# A nanobody against a DUF86 protein

A glycine sits within a helix of our target, a DUF86 domain-containing protein from the Terrabacteria group. Lacking a side chain, it leaves the backbone open to an approaching nanobody. Nothing here is measured: all structures and effects on binding are computed.

Target: MSKIDDLTRLKHIRDASERIIQFTEGRSRSDLDTDEMLALALVRLVEIIGEAANHISPDCQGNYSNIPWRQMIGMRNRLVHAYFDVDLDILWVVVSRNIPTVLGQITTVLAMLENQ

Starting nanobody: QVQLQESGGGLVQAGGSLRLSCAASERTSSIFEMGWFRQGPGKEREFAAAINWSTGYAYYADSVKGRFTISRDNDKNTVYLQMNSLKPDDTAVYYCAAMARERRGGRTVSSIKIYWGQGTQVTVSS

The glycine is target Gly104. Numbering is sequential along each chain and follows no antibody scheme. Replacements are always in the nanobody, and each design is compared with the incumbent, the best so far.

## N52H/Y59R/S110R/S111R

In CDR2, Asn52 hydrogen-bonds to the backbone of target Pro100, while Tyr59 bonds to target Thr108 and the Gly104 backbone and rests on Gln105. In CDR3, Ser110 and the Ser111 backbone bond to target Glu18.

This design is predicted to impair binding severely. It has no reliable placement, so its contacts are unknown. Long arginines may fit poorly where shorter polar groups approach the helices.

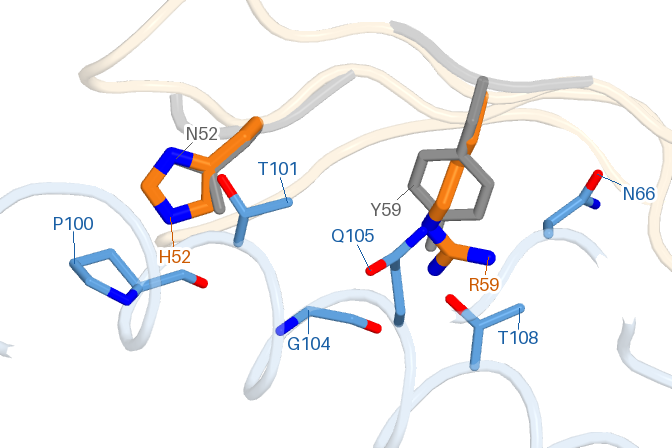
Y59R and N52H laid onto the earlier pose near target Pro100, Gly104 and Thr108, with old side chains gray, new ones orange and target residues blue. Only one of the repeated predictions is pictured each time, with dashes for its possible hydrogen bonds; a bond that most other predictions lack is treated as absent in the text.

## W53L/T55L/M99F

Trp53 in CDR2 has no stable partner, and nearby Thr55 hydrogen-bonds to target Thr101. Met99 in CDR3 lies against target Thr107 and Thr108.

The combination is computed to be highly unfavorable. Its pose is uncertain, and no single replacement can be blamed.

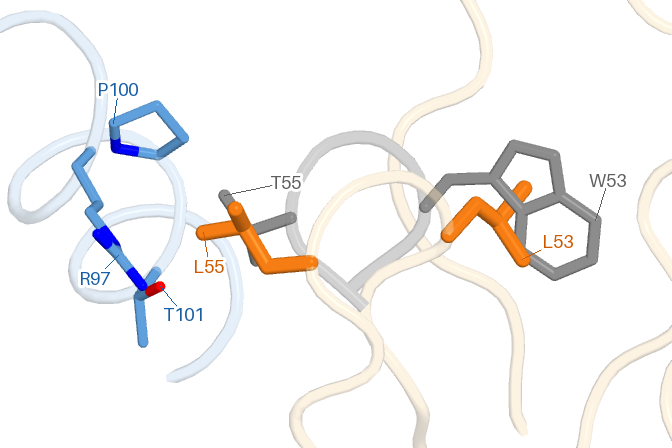
T55L and W53L with target Arg97, Pro100 and Thr101.

## F32M/S54A/Y59F

Phe32 in CDR1 covers target Leu103, Gly104 and Thr107. Ser54 grazes target Pro100, and Tyr59 bonds to target Gly104 and Thr108.

Predicted binding is greatly impaired, and no clear pose emerges. Losing the Phe32 ring or the Tyr59 hydroxyl could each contribute.

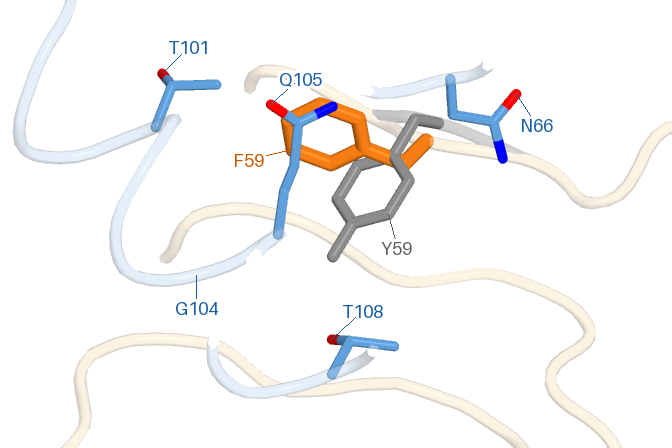
Y59F laid onto the earlier pose near target Gly104, Gln105 and Thr108.

## E33G/S54T/R101L

Glu33 in CDR1 rests on target Gly104 and hydrogen-bonds to target Thr108. Ser54 brushes target Pro100, as CDR3 Arg101 does target Glu18, Ile21 and Glu25.

The computed effect is strongly unfavorable, leaving the placement unresolved. Glycine cannot supply the side-chain bond, and leucine removes a positive charge beside acidic residues. Either might matter.

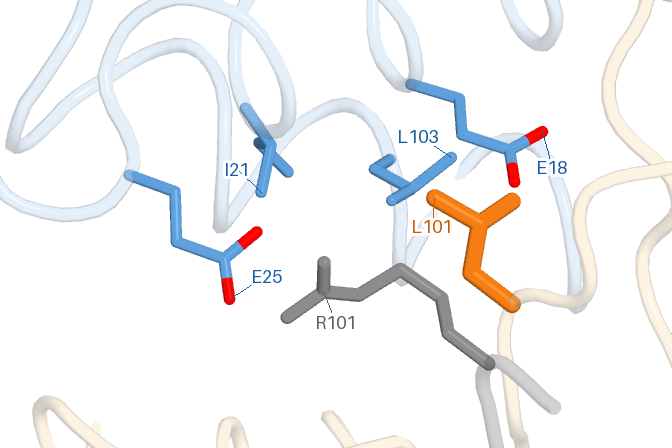
R101L laid onto the earlier pose near target Glu18, Ile21 and Glu25.

## R103Y/R107G

Both arginines are in CDR3. Arg103 forms a salt bridge with target Glu25, while Arg107 has no lasting contact.

This pair is predicted to impair binding sharply and yields no trustworthy complex. Loss of the salt bridge is a plausible cause, though it is not tested alone.

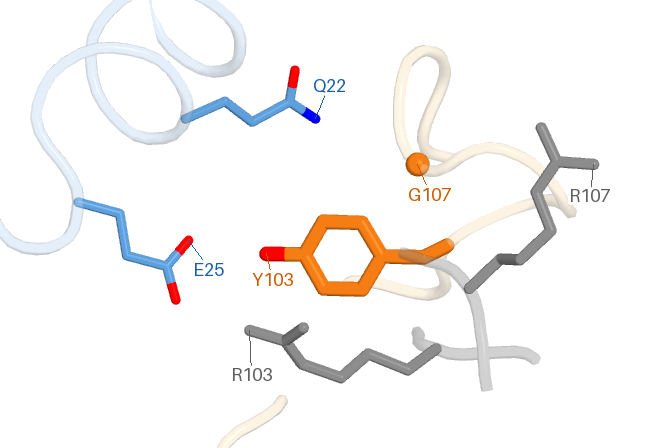
R103Y and R107G with target Gln22 and Glu25.

## Y57V/Y59F/R101Y

In CDR2, Tyr57 leans on target Thr101, and Tyr59 bonds to target Gly104 and Thr108. Arg101 skims target Glu18, Ile21 and Glu25.

These replacements are computed to be very unfavorable, with no settled pose. Removing one ring and its neighbor's hydroxyl may loosen CDR2, although the lost charge could also count.

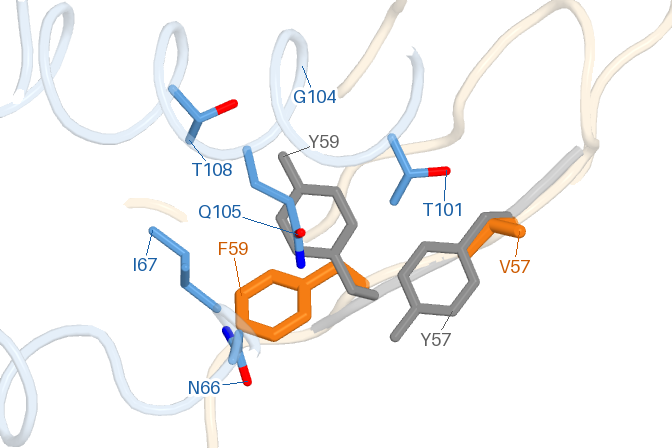
Y59F and Y57V laid onto the earlier pose near target Thr101, Gly104 and Thr108.

## F32R/E33H/Y59L/I114S

Phe32, Glu33 and Tyr59 converge on target Gly104, and the last two also bond to target Thr108. Ile114 in CDR3 contacts target Thr107 and Ala111.

Binding is predicted to be heavily impaired. The nanobody cannot be placed with confidence, perhaps because so much of its grip on this helix changes together.

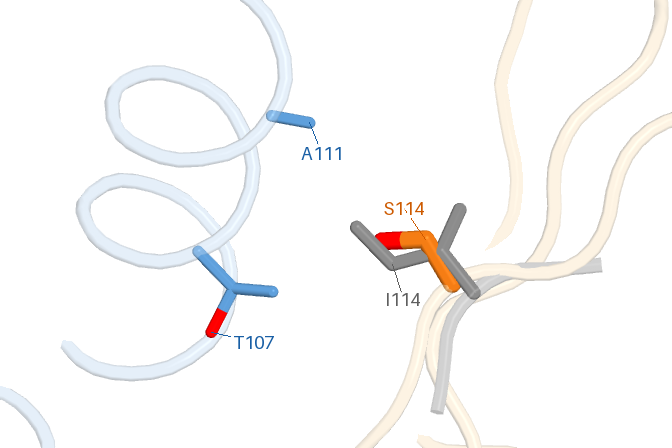
I114S laid onto the earlier pose near target Thr107 and Ala111.

## W53L/R107G

Neither Trp53 nor Arg107 touches the target consistently.

The pair is computed to be strongly unfavorable, and the pose becomes unreliable. Direct contacts do not explain this.

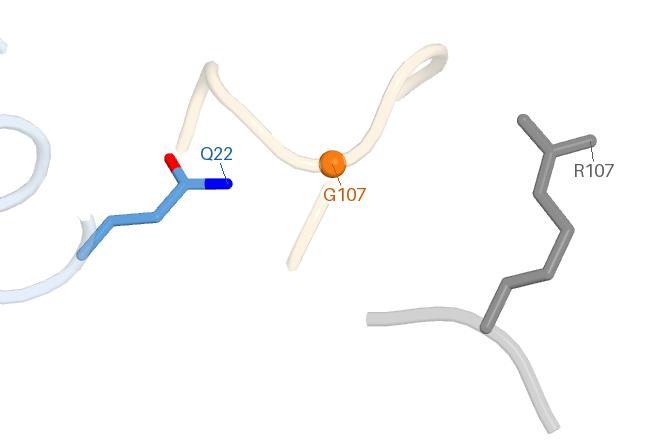
R107G laid onto the earlier pose near target Gln22.

## T55L/R103Y

Thr55 hydrogen-bonds to target Thr101, and Arg103 pairs with target Glu25.

The prediction is a large impairment of binding, with no credible placement. Giving up polar links to both helices may be too costly here. The starting nanobody remains the incumbent.

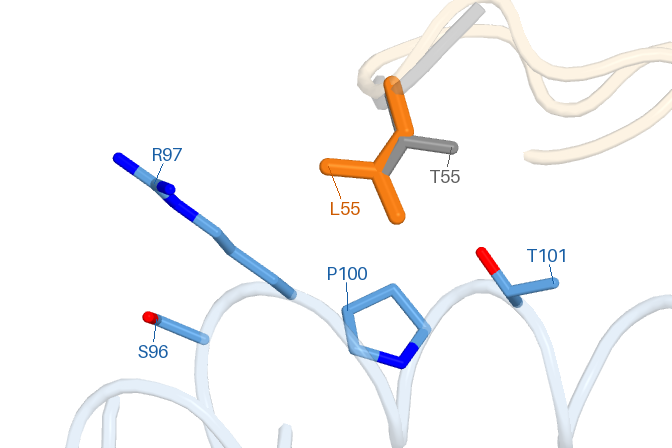
T55L laid onto the earlier pose near target Arg97, Pro100 and Thr101.

## E33Q/S54K/T55L/M99F

Glu33 touches target Gly104 and bonds to target Thr108. Ser54 grazes target Pro100, Thr55 bonds to target Thr101, and Met99 lies on target Thr107 and Thr108.

This design is predicted to improve binding and becomes the incumbent. Gln33 keeps the old contacts and adds a hydrogen bond to the target's Gly104 backbone. Its amide can donate such a bond, which a charged glutamate cannot. Leu55 rests on target Pro100, a nonpolar match, Phe99 covers the same threonines, and Lys54 has no stable partner.

Elsewhere, Tyr59 gains a bond to the target's Gln105 backbone and Ile112 reaches target Thr107. Asn52 loses its bond, and Phe32 leaves target Gly104 and Thr107. T55L and M99F also appear together in an unfavorable design, so their value seems to depend on their company.

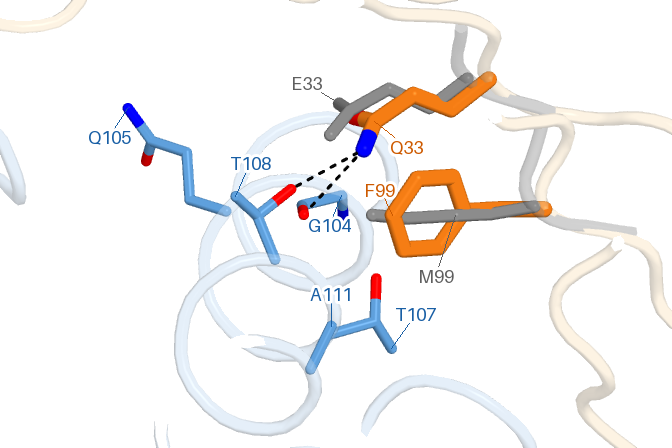
E33Q and M99F with target Gly104, Thr107 and Thr108.

## R107G/S110T/I114T

In the incumbent's CDR3, Arg107 has no steady partner, Ser110 touches target Arg14 and bonds to target Glu18, and Ile114 rests on target Ala111.

The set is computed to be favorable and is carried forward. Thr110 bonds to target Gln22, Gly107 stays free, and Thr114 only brushes target Ala111, which Phe99 and framework Trp116 now contact. Arg101 switches its salt bridge from target Glu25 to Glu18, while Gln33 and Tyr59 lose their bonds to target Thr108. CDR3 appears to reseat, perhaps because a smaller residue at 114 makes room for the rings.

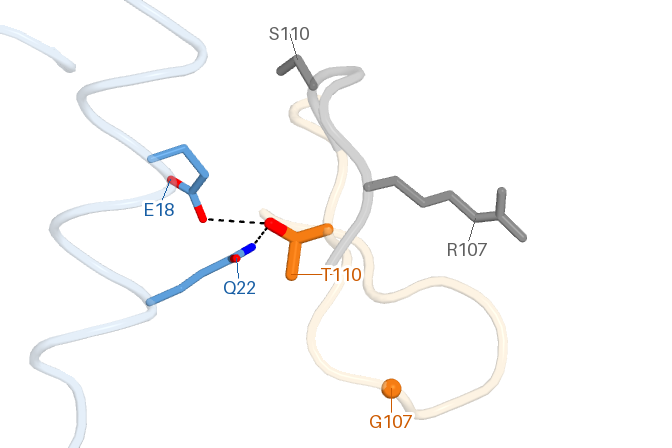
S110T and R107G with target Glu18 and Gln22, the old binder laid onto the new pose.

## F99E/T108P/T110S

Phe99 spans target Thr107, Thr108 and Ala111. The nanobody's own Thr108 grazes target Gln22, to which Thr110 bonds.

These changes are predicted to impair binding greatly, and the pose is left in doubt. Glutamate probably suits this uncharged patch poorly, and proline may also constrain the loop.

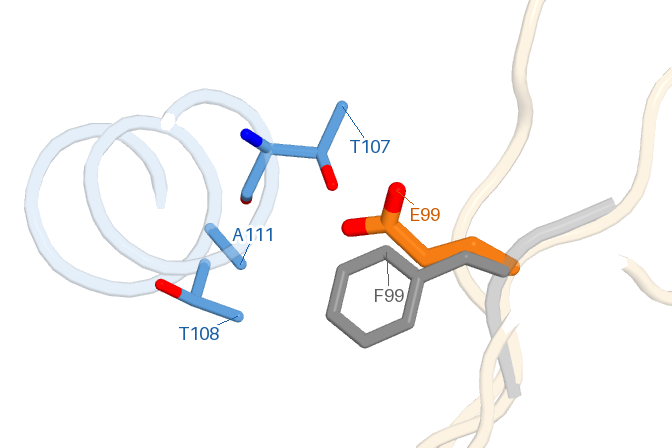
F99E laid onto the earlier pose near target Thr107, Thr108 and Ala111.

## F32S/Y57I/Y59F

Phe32 now rests on target Leu103, Tyr57 lightly touches target Arg97 and Thr101, and Tyr59 leans on target Gln105.

The result is computed to be highly unfavorable, without a dependable pose. Tyr59 has no hydrogen bond to the target left to lose, so reduced packing at 32 or 57 may be the better explanation.

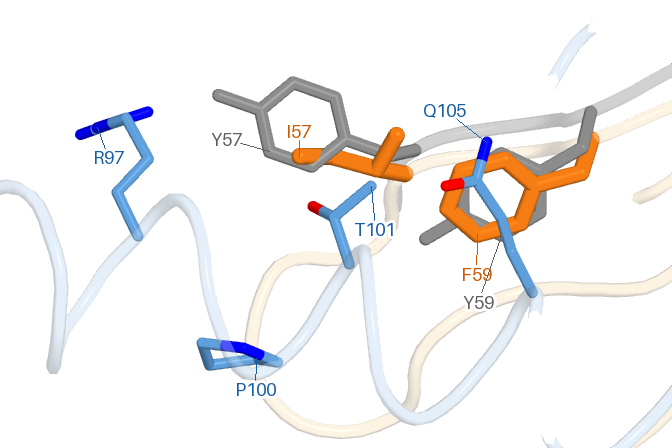
Y59F and Y57I with target Arg97, Thr101 and Gln105.

## W53L/R104S

Neither Trp53 in CDR2 nor Arg104 in CDR3 has a persistent target contact.

Binding is predicted to improve, making this the incumbent. The new side chains also lack stable partners, but nanobody Val109 now settles against target Glu18 and Gln22, suggesting an indirect effect on loop shape. Both W53L and R107G are now present, although that pair is unfavorable in the starting nanobody.

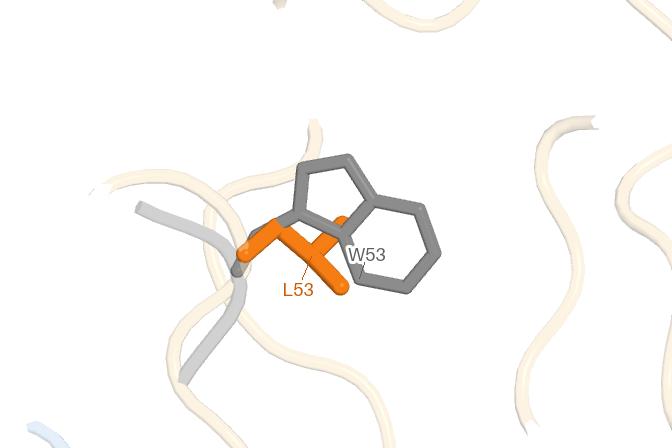
W53L, with no target residue close enough to be drawn.

## F32Y/R103P/I112L

Phe32 contacts target Leu103, and Arg103 no longer has a steady partner. Ile112 in CDR3 nestles against target Arg14, Leu103 and Thr107.

The computed effect is very unfavorable, and no convincing pose remains. An added hydroxyl or altered branching may spoil the fit around target Leu103, or proline may distort CDR3.

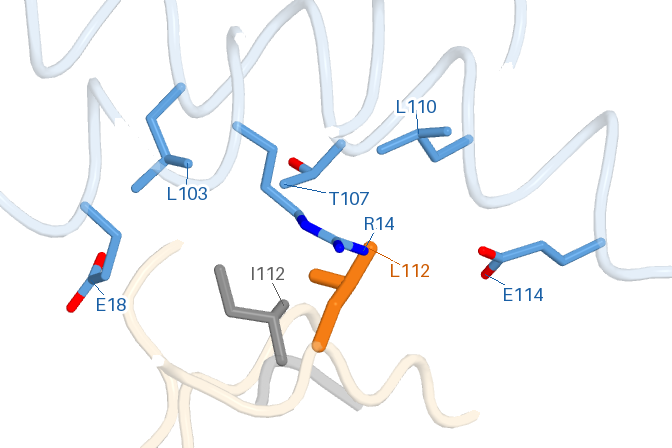
I112L laid onto the earlier pose near target Arg14, Leu103 and Thr107.

## What this target wants

The best design overall carries E33Q/W53L/S54K/T55L/M99F/R104S/R107G/S110T/I114T. Its modelled interface is confident, and its predicted binding is greatly improved over the start.

Final nanobody: QVQLQESGGGLVQAGGSLRLSCAASERTSSIFQMGWFRQGPGKEREFAAAINLKLGYAYYADSVKGRFTISRDNDKNTVYLQMNSLKPDDTAVYYCAAFARERSGGGTVTSIKTYWGQGTQVTVSS

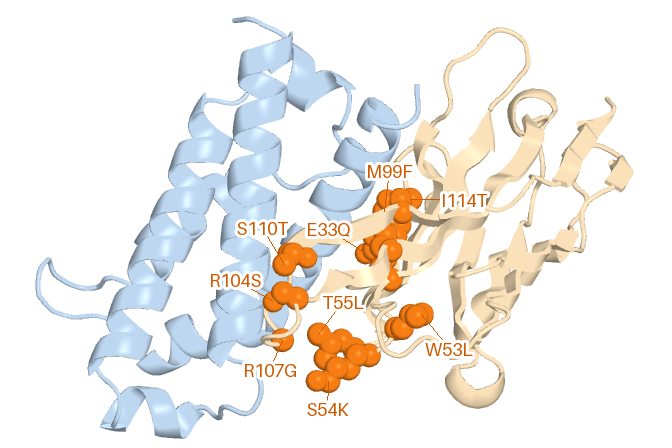
The final complex, with the target pale blue, the nanobody pale orange and side chains that differ from the start as orange spheres.

The predictions favor broad aromatic and nonpolar cover of the helix around target Gly104. Nanobody Phe99, Phe37, Phe47 and Trp116 together cover the target from Thr107 to Asn115. Phe32 and Ile112 meet target Leu103, and Leu55 meets target Pro100. Tyr57 rests on target Arg97, and Tyr59 on target Thr101, Gly104 and Gln105.

Among polar groups, they favor an amide at nanobody position 33, bonding to target Thr107 and the open Gly104 backbone. On the other helix, target Glu18 takes a positive partner, Arg101, while Val109 lies against it and bonds through its backbone to target Gln22.

The predictions argue against an acid at nanobody position 99, proline at 103 or 108, and replacing Phe32, Tyr57, Tyr59, Arg101 or Ile112. Each warning is tentative, because no replacement is tested alone and the same one can appear in both favorable and unfavorable designs.